# Side-chain edits in a minibinder against a polyhydroxyalkanoic acid system protein

The target is a polyhydroxyalkanoic acid system protein from Planctomycetota, and the sequence used here may be one domain of it. The binding site draws on helices, strands and loops, and is rich in aromatic and aliphatic side chains, with several basic and polar ones among them.

Target sequence: MPAFKTEVPHQLGKDEAAQKLQGFVESASQRFQGQVSEFEGEWVDATFRFKLKTYGFKITGEMAVEEATVRLEGTIPFAAMPFKGKIEKSFAAAVEKTLA

Starting binder, 80 residues: SAQAEREAERAILWFPIVILVIEYVFYLMKKGYSPEEIMRRLRRFVDNIFEKKGIKDPILKKMMDDFLREVEEYLKRAMQ

Computed backbone of the complex, before any changes:
């Protein structure tokens, strides 16, 4: 079961970081509504859990917001492992800029 | 600063686009298209996204061109 994982440090504390990342999730969801055949996501406390399916390709994961870091973990199809680094880097950049 | 806000907006757009591109590549590979046909279809797919979303940012366009080159290199290795 292939996994991806990345962590982004921050100085905002859990509550402020979670608030900013809720804005990020909402903005990304709105901008790409209709481009994804299935998107499910929910916040459970400061953890955003998601499932995304497009073209029969499925990604699942969690974004956990902590006091000094944001952790992303999830799974991708085995065939997508060559792009694991691209997924991790693009996500980390989005979080870093959102929390900057 | 206005520059920092522009960079954040670019990064926020980029992540979902990366995911869509990867998903579409595997969809096309599953359909049995050659690497050349995959790249032609992928370019049209990306152009349509940029047009529909009104994305005119030249930095984002360059980032996409670079990523598509990476995809092409991947396809050459994976499908030899």

The binder's first helix supplies most of the interface, with support from its second and third. Every structure and every effect on binding described here comes from computation, not from experiment. Each step makes one edit to the reference, the best design up to that point.

## Step 1. What does F15I do in the middle of the binder's first helix?

The variant is expected to be a weaker binder, so the starting design remains the reference. F15 lies against the target's S90 and F91. Isoleucine keeps both and reaches the target's F24 and A94, while binder W14 gains a hydrogen bond to S90. Binder I19, however, loses touch with target I87. The contacts alone do not explain the decline.

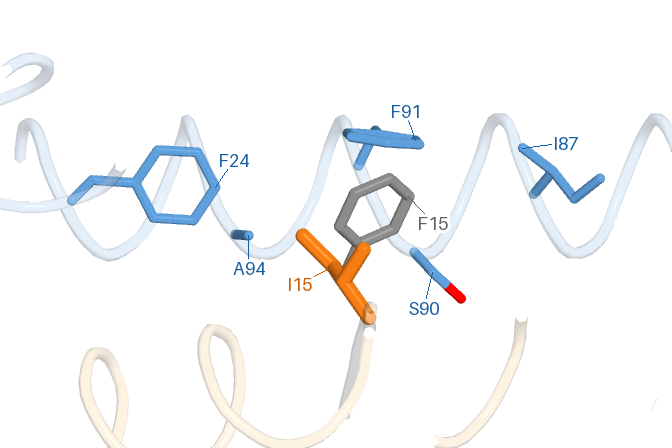
F15I, with the old side chain in gray, the new one in orange, and target residues F24, I87, S90, F91 and A94 in blue. Each close-up shows one of several predicted models, with close polar atoms joined by dashes; the text counts only contacts that most of the models share.

## Step 2. How does F15P fare at the same position?

It is predicted to be neutral, and the reference keeps F15. Proline gives up target S90 but touches F91 and A94, and binder I19 also reaches F91. Proline usually strains a helix, but its nonpolar ring may cover enough of this patch to compensate.

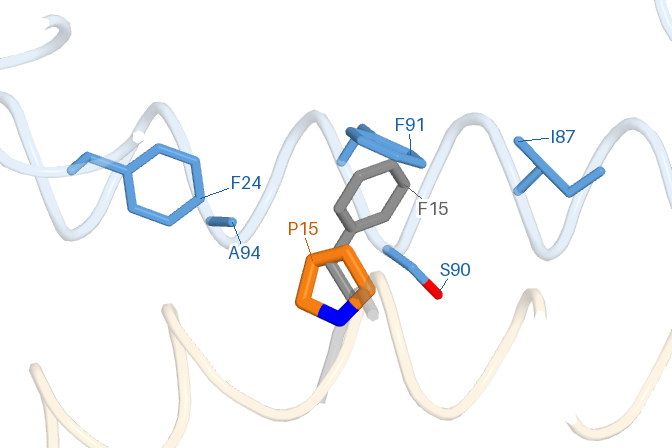
F15P beside target residues F24, I87, S90, F91 and A94.

## Step 3. And what about F15N?

By the model, this variant is far less likely to bind, and it is set aside. It cannot be placed reliably on the target, so its contacts are unknown. A small polar amide is probably a poor partner for the target's F91 ring, which phenylalanine covers.

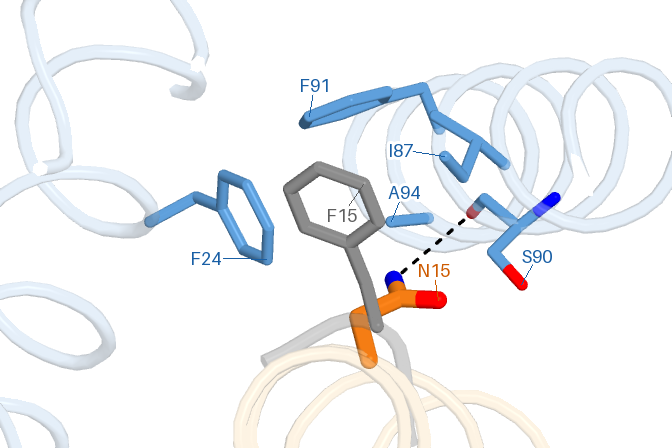
F15N with target residues F24, I87, S90, F91 and A94.

## Step 4. What happens with L20E, further along the first helix?

The edit is computed to be strongly unfavorable, and L20 stays. Leucine rests against the target's F32 and Q35, whereas glutamate meets Y55 instead. Binder I17 also loses F32, and binder E23 loses its hold on target T54. A charge in this partly nonpolar spot seems to disturb how the helix sits.

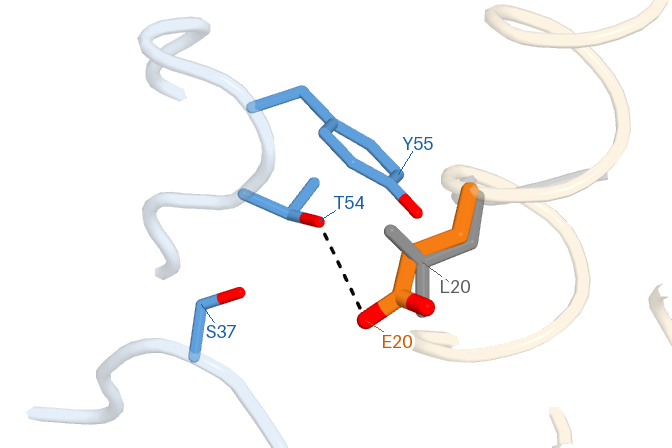
L20E near target residues S37, T54 and Y55, with the old binder laid onto the new pose.

## Step 5. How does E9W affect the design?

It is predicted to be highly deleterious and is not kept. E9, early in the binder's first helix, forms a salt bridge with target R31. With tryptophan there, no dependable arrangement of the complex emerges. The bulky ring may be hard to accommodate, though there are no contacts to confirm this.

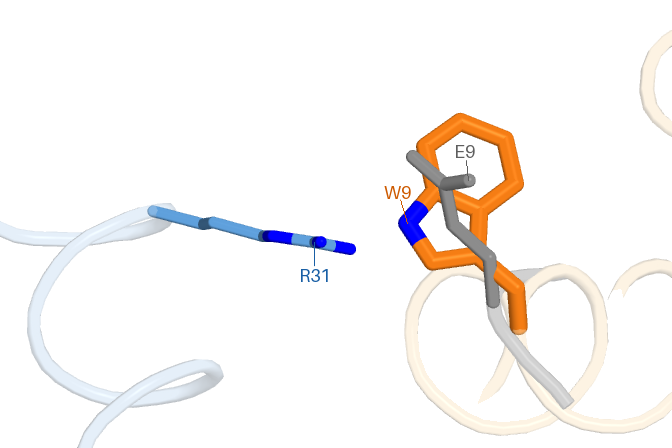
E9W and target R31, with the variant laid onto the earlier design's pose.

## Step 6. What comes of F67A in the binder's third helix?

A much weaker binder is expected, so the reference is unchanged. F67 leans on the target's F83 and K86, while alanine makes no lasting contact. The ring probably provides nonpolar coverage that a methyl group is too short to give.

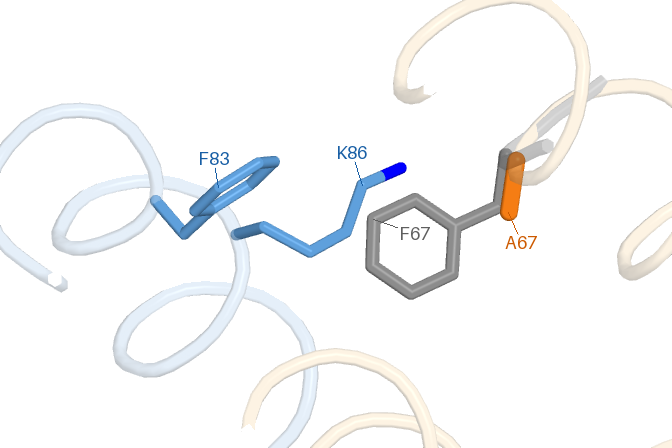
F67A opposite target residues F83 and K86.

## Step 7. What does K53Q change in the binder's second helix?

The edit is computed to be favorable, and this variant becomes the reference. Lysine touches target F32 and hydrogen-bonds to the backbone of target R31. Glutamine does both and adds hydrogen bonds to the target's R31 and Q35 side chains. It also removes a positive charge beside an arginine, which may relieve repulsion.

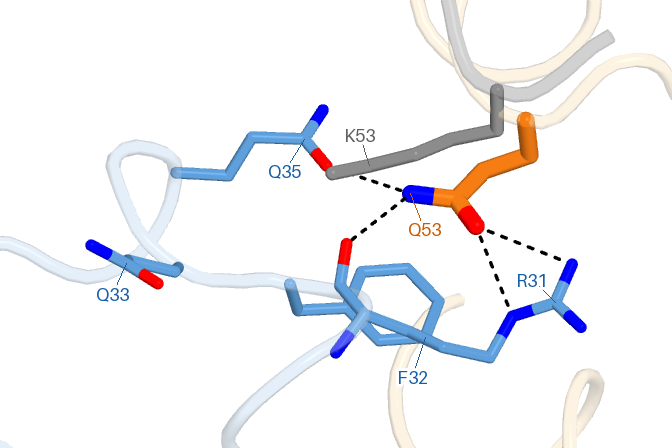
K53Q among target residues R31, F32, Q33 and Q35.

## Step 8. What is the effect of E23G, facing the target's strands?

The variant is expected to be a stronger binder, and E23G joins K53Q in the reference. E23 lies against the target's T54 and F57 and hydrogen-bonds to T54. Glycine only grazes this surface, but binder L20 now reaches T54. Holding a large, charged side chain here may cost more than its hydrogen bond returns.

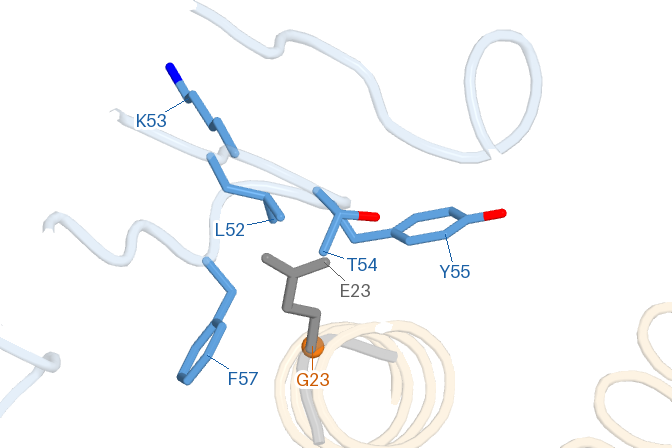
E23G facing target residues L52, K53, T54, Y55 and F57.

## Step 9. How does Y24M, at the next binder position, compare?

It is predicted to be neutral, and Y24 stays. Tyrosine and methionine both rest against target Y55, suggesting that a flexible nonpolar chain can serve about as well as a ring.

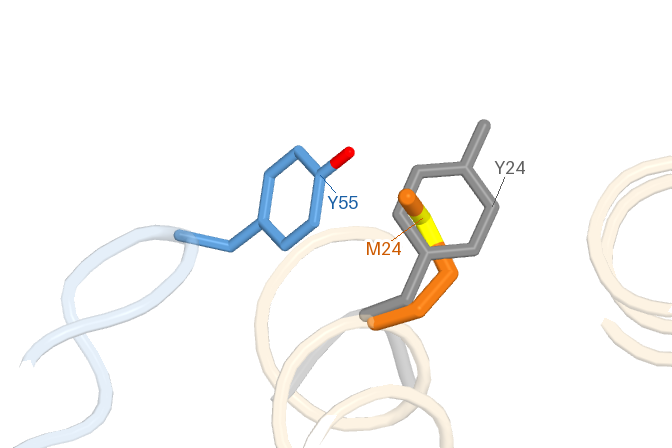
Y24M next to target Y55.

## Step 10. What happens when Q53L revisits the second helix?

By the model, the variant is about as likely to bind, so the reference keeps Q53. Leucine holds the contact with target F32 but forms none of glutamine's hydrogen bonds to R31 and Q35. This suggests that the gain in step 7 owes more to removing lysine than to adding those bonds.

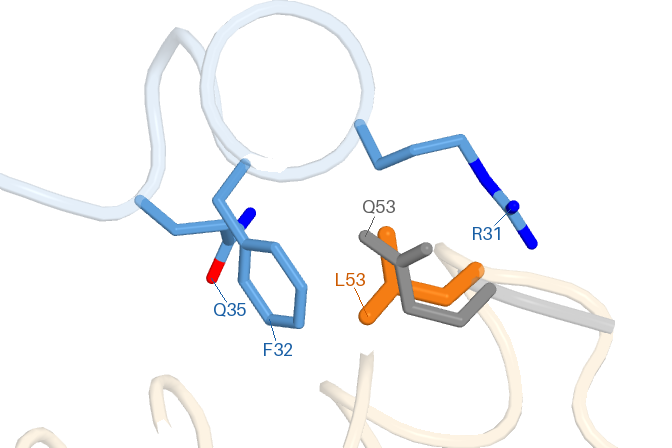
Q53L with target residues R31, F32 and Q35.

## Step 11. What does reversing a charge with E9R do?

Little change in binding is predicted, and E9 is retained. The salt bridge to target R31 disappears and the new arginine finds no steady partner, although binder Q53 now leans on R31. The bridge appears dispensable here, so the result with E9W more likely reflects something about tryptophan itself.

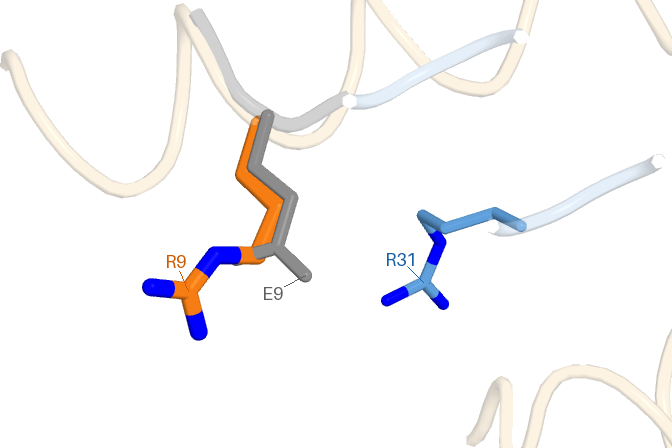
E9R near target R31.

## Step 12. How does I12Q fare in the first helix?

It is predicted to be beneficial and is carried forward with K53Q and E23G. Isoleucine touches target F24. Glutamine preserves that contact and adds a hydrogen bond to target T98. Its methylene groups and polar tip seem to suit a spot where an aromatic ring lies near a hydroxyl.

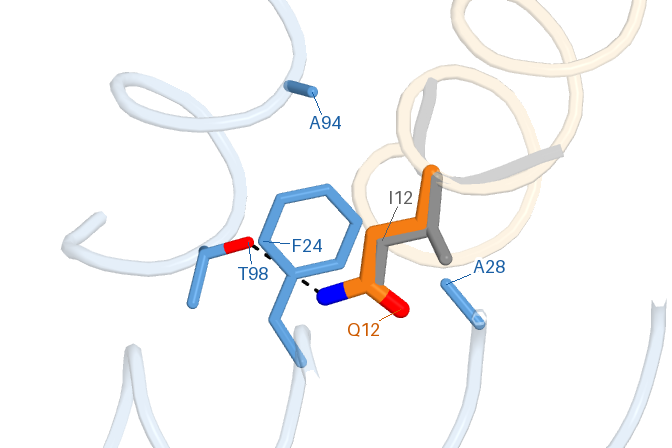
I12Q among target residues F24, A28, A94 and T98.

## Step 13. What follows from P16A within the same helix?

The edit is computed to be neither favorable nor unfavorable, and P16 stays. Both residues sit against target F32. Alanine is generally the better helix former, but a small nonpolar side chain of either kind appears sufficient.

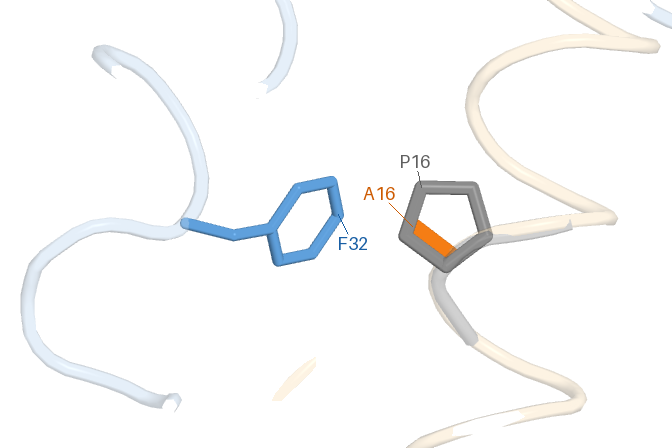
P16A beside target F32.

## Step 14. What does adding a methyl group through G23A do?

The variant is expected to bind about as well as the reference, which keeps G23. Alanine makes fuller contact with the target's T54 and F57, while binder Q53 loses its hydrogen bond to target Q35. Together with step 8, this points to a preference for something small and uncharged at position 23.

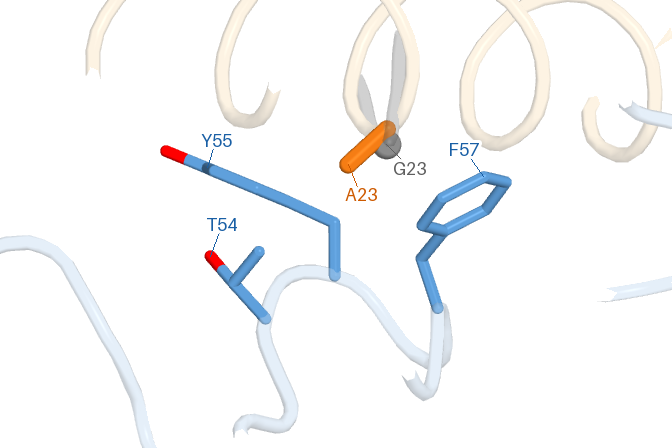
G23A facing target residues T54, Y55 and F57.

## Step 15. How does F15L fare in the current reference?

It is predicted to be neutral and is not adopted. Leucine keeps the target's S90 and F91 and adds A94, while binder V18 and I19 lose target K86 and I87, respectively. An aromatic ring seems unnecessary here. Isoleucine makes similar contacts yet fares worse on the starting design, so side-chain shape may matter, perhaps through branching close to the backbone.

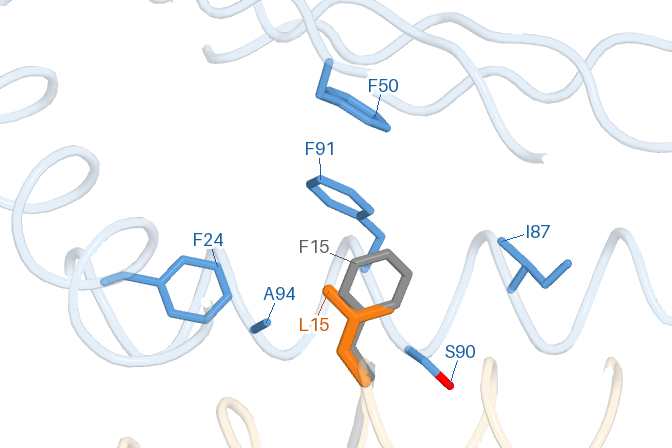
F15L with target residues F24, F50, I87, S90, F91 and A94.

## Step 16. What is the result of lengthening a side chain with V18L?

Binding is about equally likely, by the model, and V18 stays. Either residue reaches from the first helix to target K86. Binder F15 gains target F50 and binder I19 gains target F57, but these added contacts bring no clear predicted advantage.

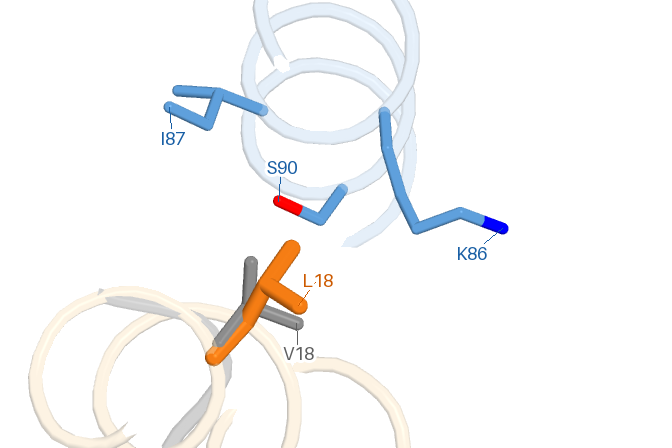
V18L near target residues K86, I87 and S90.

## Step 17. What does L13D do beside the target's R31?

The edit is computed to be unfavorable, and the reference keeps L13. Leucine lies against both R31 and F32 of the target. Aspartate forms a salt bridge with R31 but leaves F32. Binder E9 loses its own bridge to R31, and binder Q53 loses target F32 and Q35. One ion pair apparently just replaces another, at the cost of nonpolar coverage.

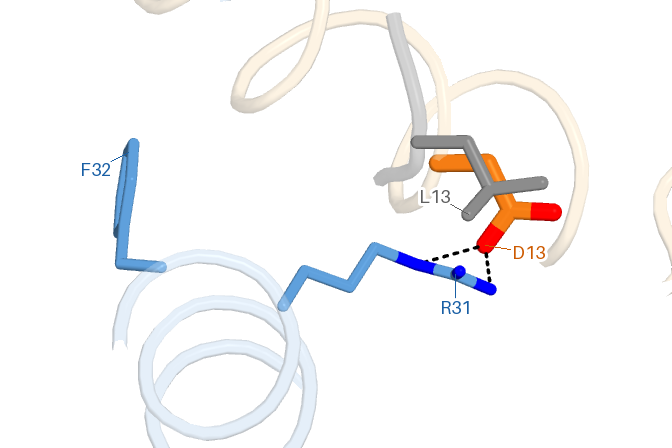
L13D beside target residues R31 and F32.

## Which design ranks highest?

The best design carries I12Q, E23G and K53Q. It is expected to be a far stronger binder than the start, and its interface is predicted with confidence.

Final sequence: SAQAEREAERAQLWFPIVILVIGYVFYLMKKGYSPEEIMRRLRRFVDNIFEKQGIKDPILKKMMDDFLREVEEYLKRAMQ

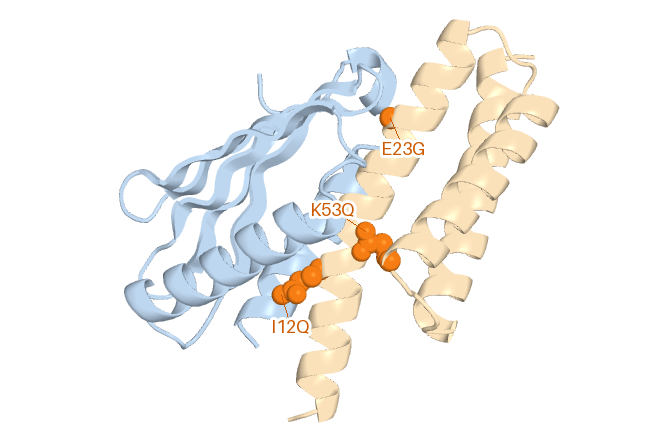
The whole final complex, with the target in pale blue, the binder in pale orange, and the side chains that differ from the start as orange spheres.

## What does this target want from a binder?

The predictions favor a mostly nonpolar face on the first helix. Binder L13, P16, I17 and L20 surround target F32, and binder F15 covers target F91. Binder I19, I22 and F26 meet the patch formed by the target's F57, I59, F83 and I87. From the third helix, F67 adds a large ring against target F83 and K86, while binder E7 and E70 pair with target K97 and K86, respectively.

Around that core, the predictions favor glycine or alanine at binder position 23, and glutamine or leucine over lysine at 53. At 12 they favor glutamine, which can touch target F24 while hydrogen-bonding to T98. Position 15 accepts phenylalanine, leucine or proline, and positions 16, 18 and 24 tolerate the nonpolar alternatives tried.

They argue against acidic side chains at binder positions 13, 20 and 23, asparagine or isoleucine at 15, tryptophan at 9, and trimming F67 to alanine.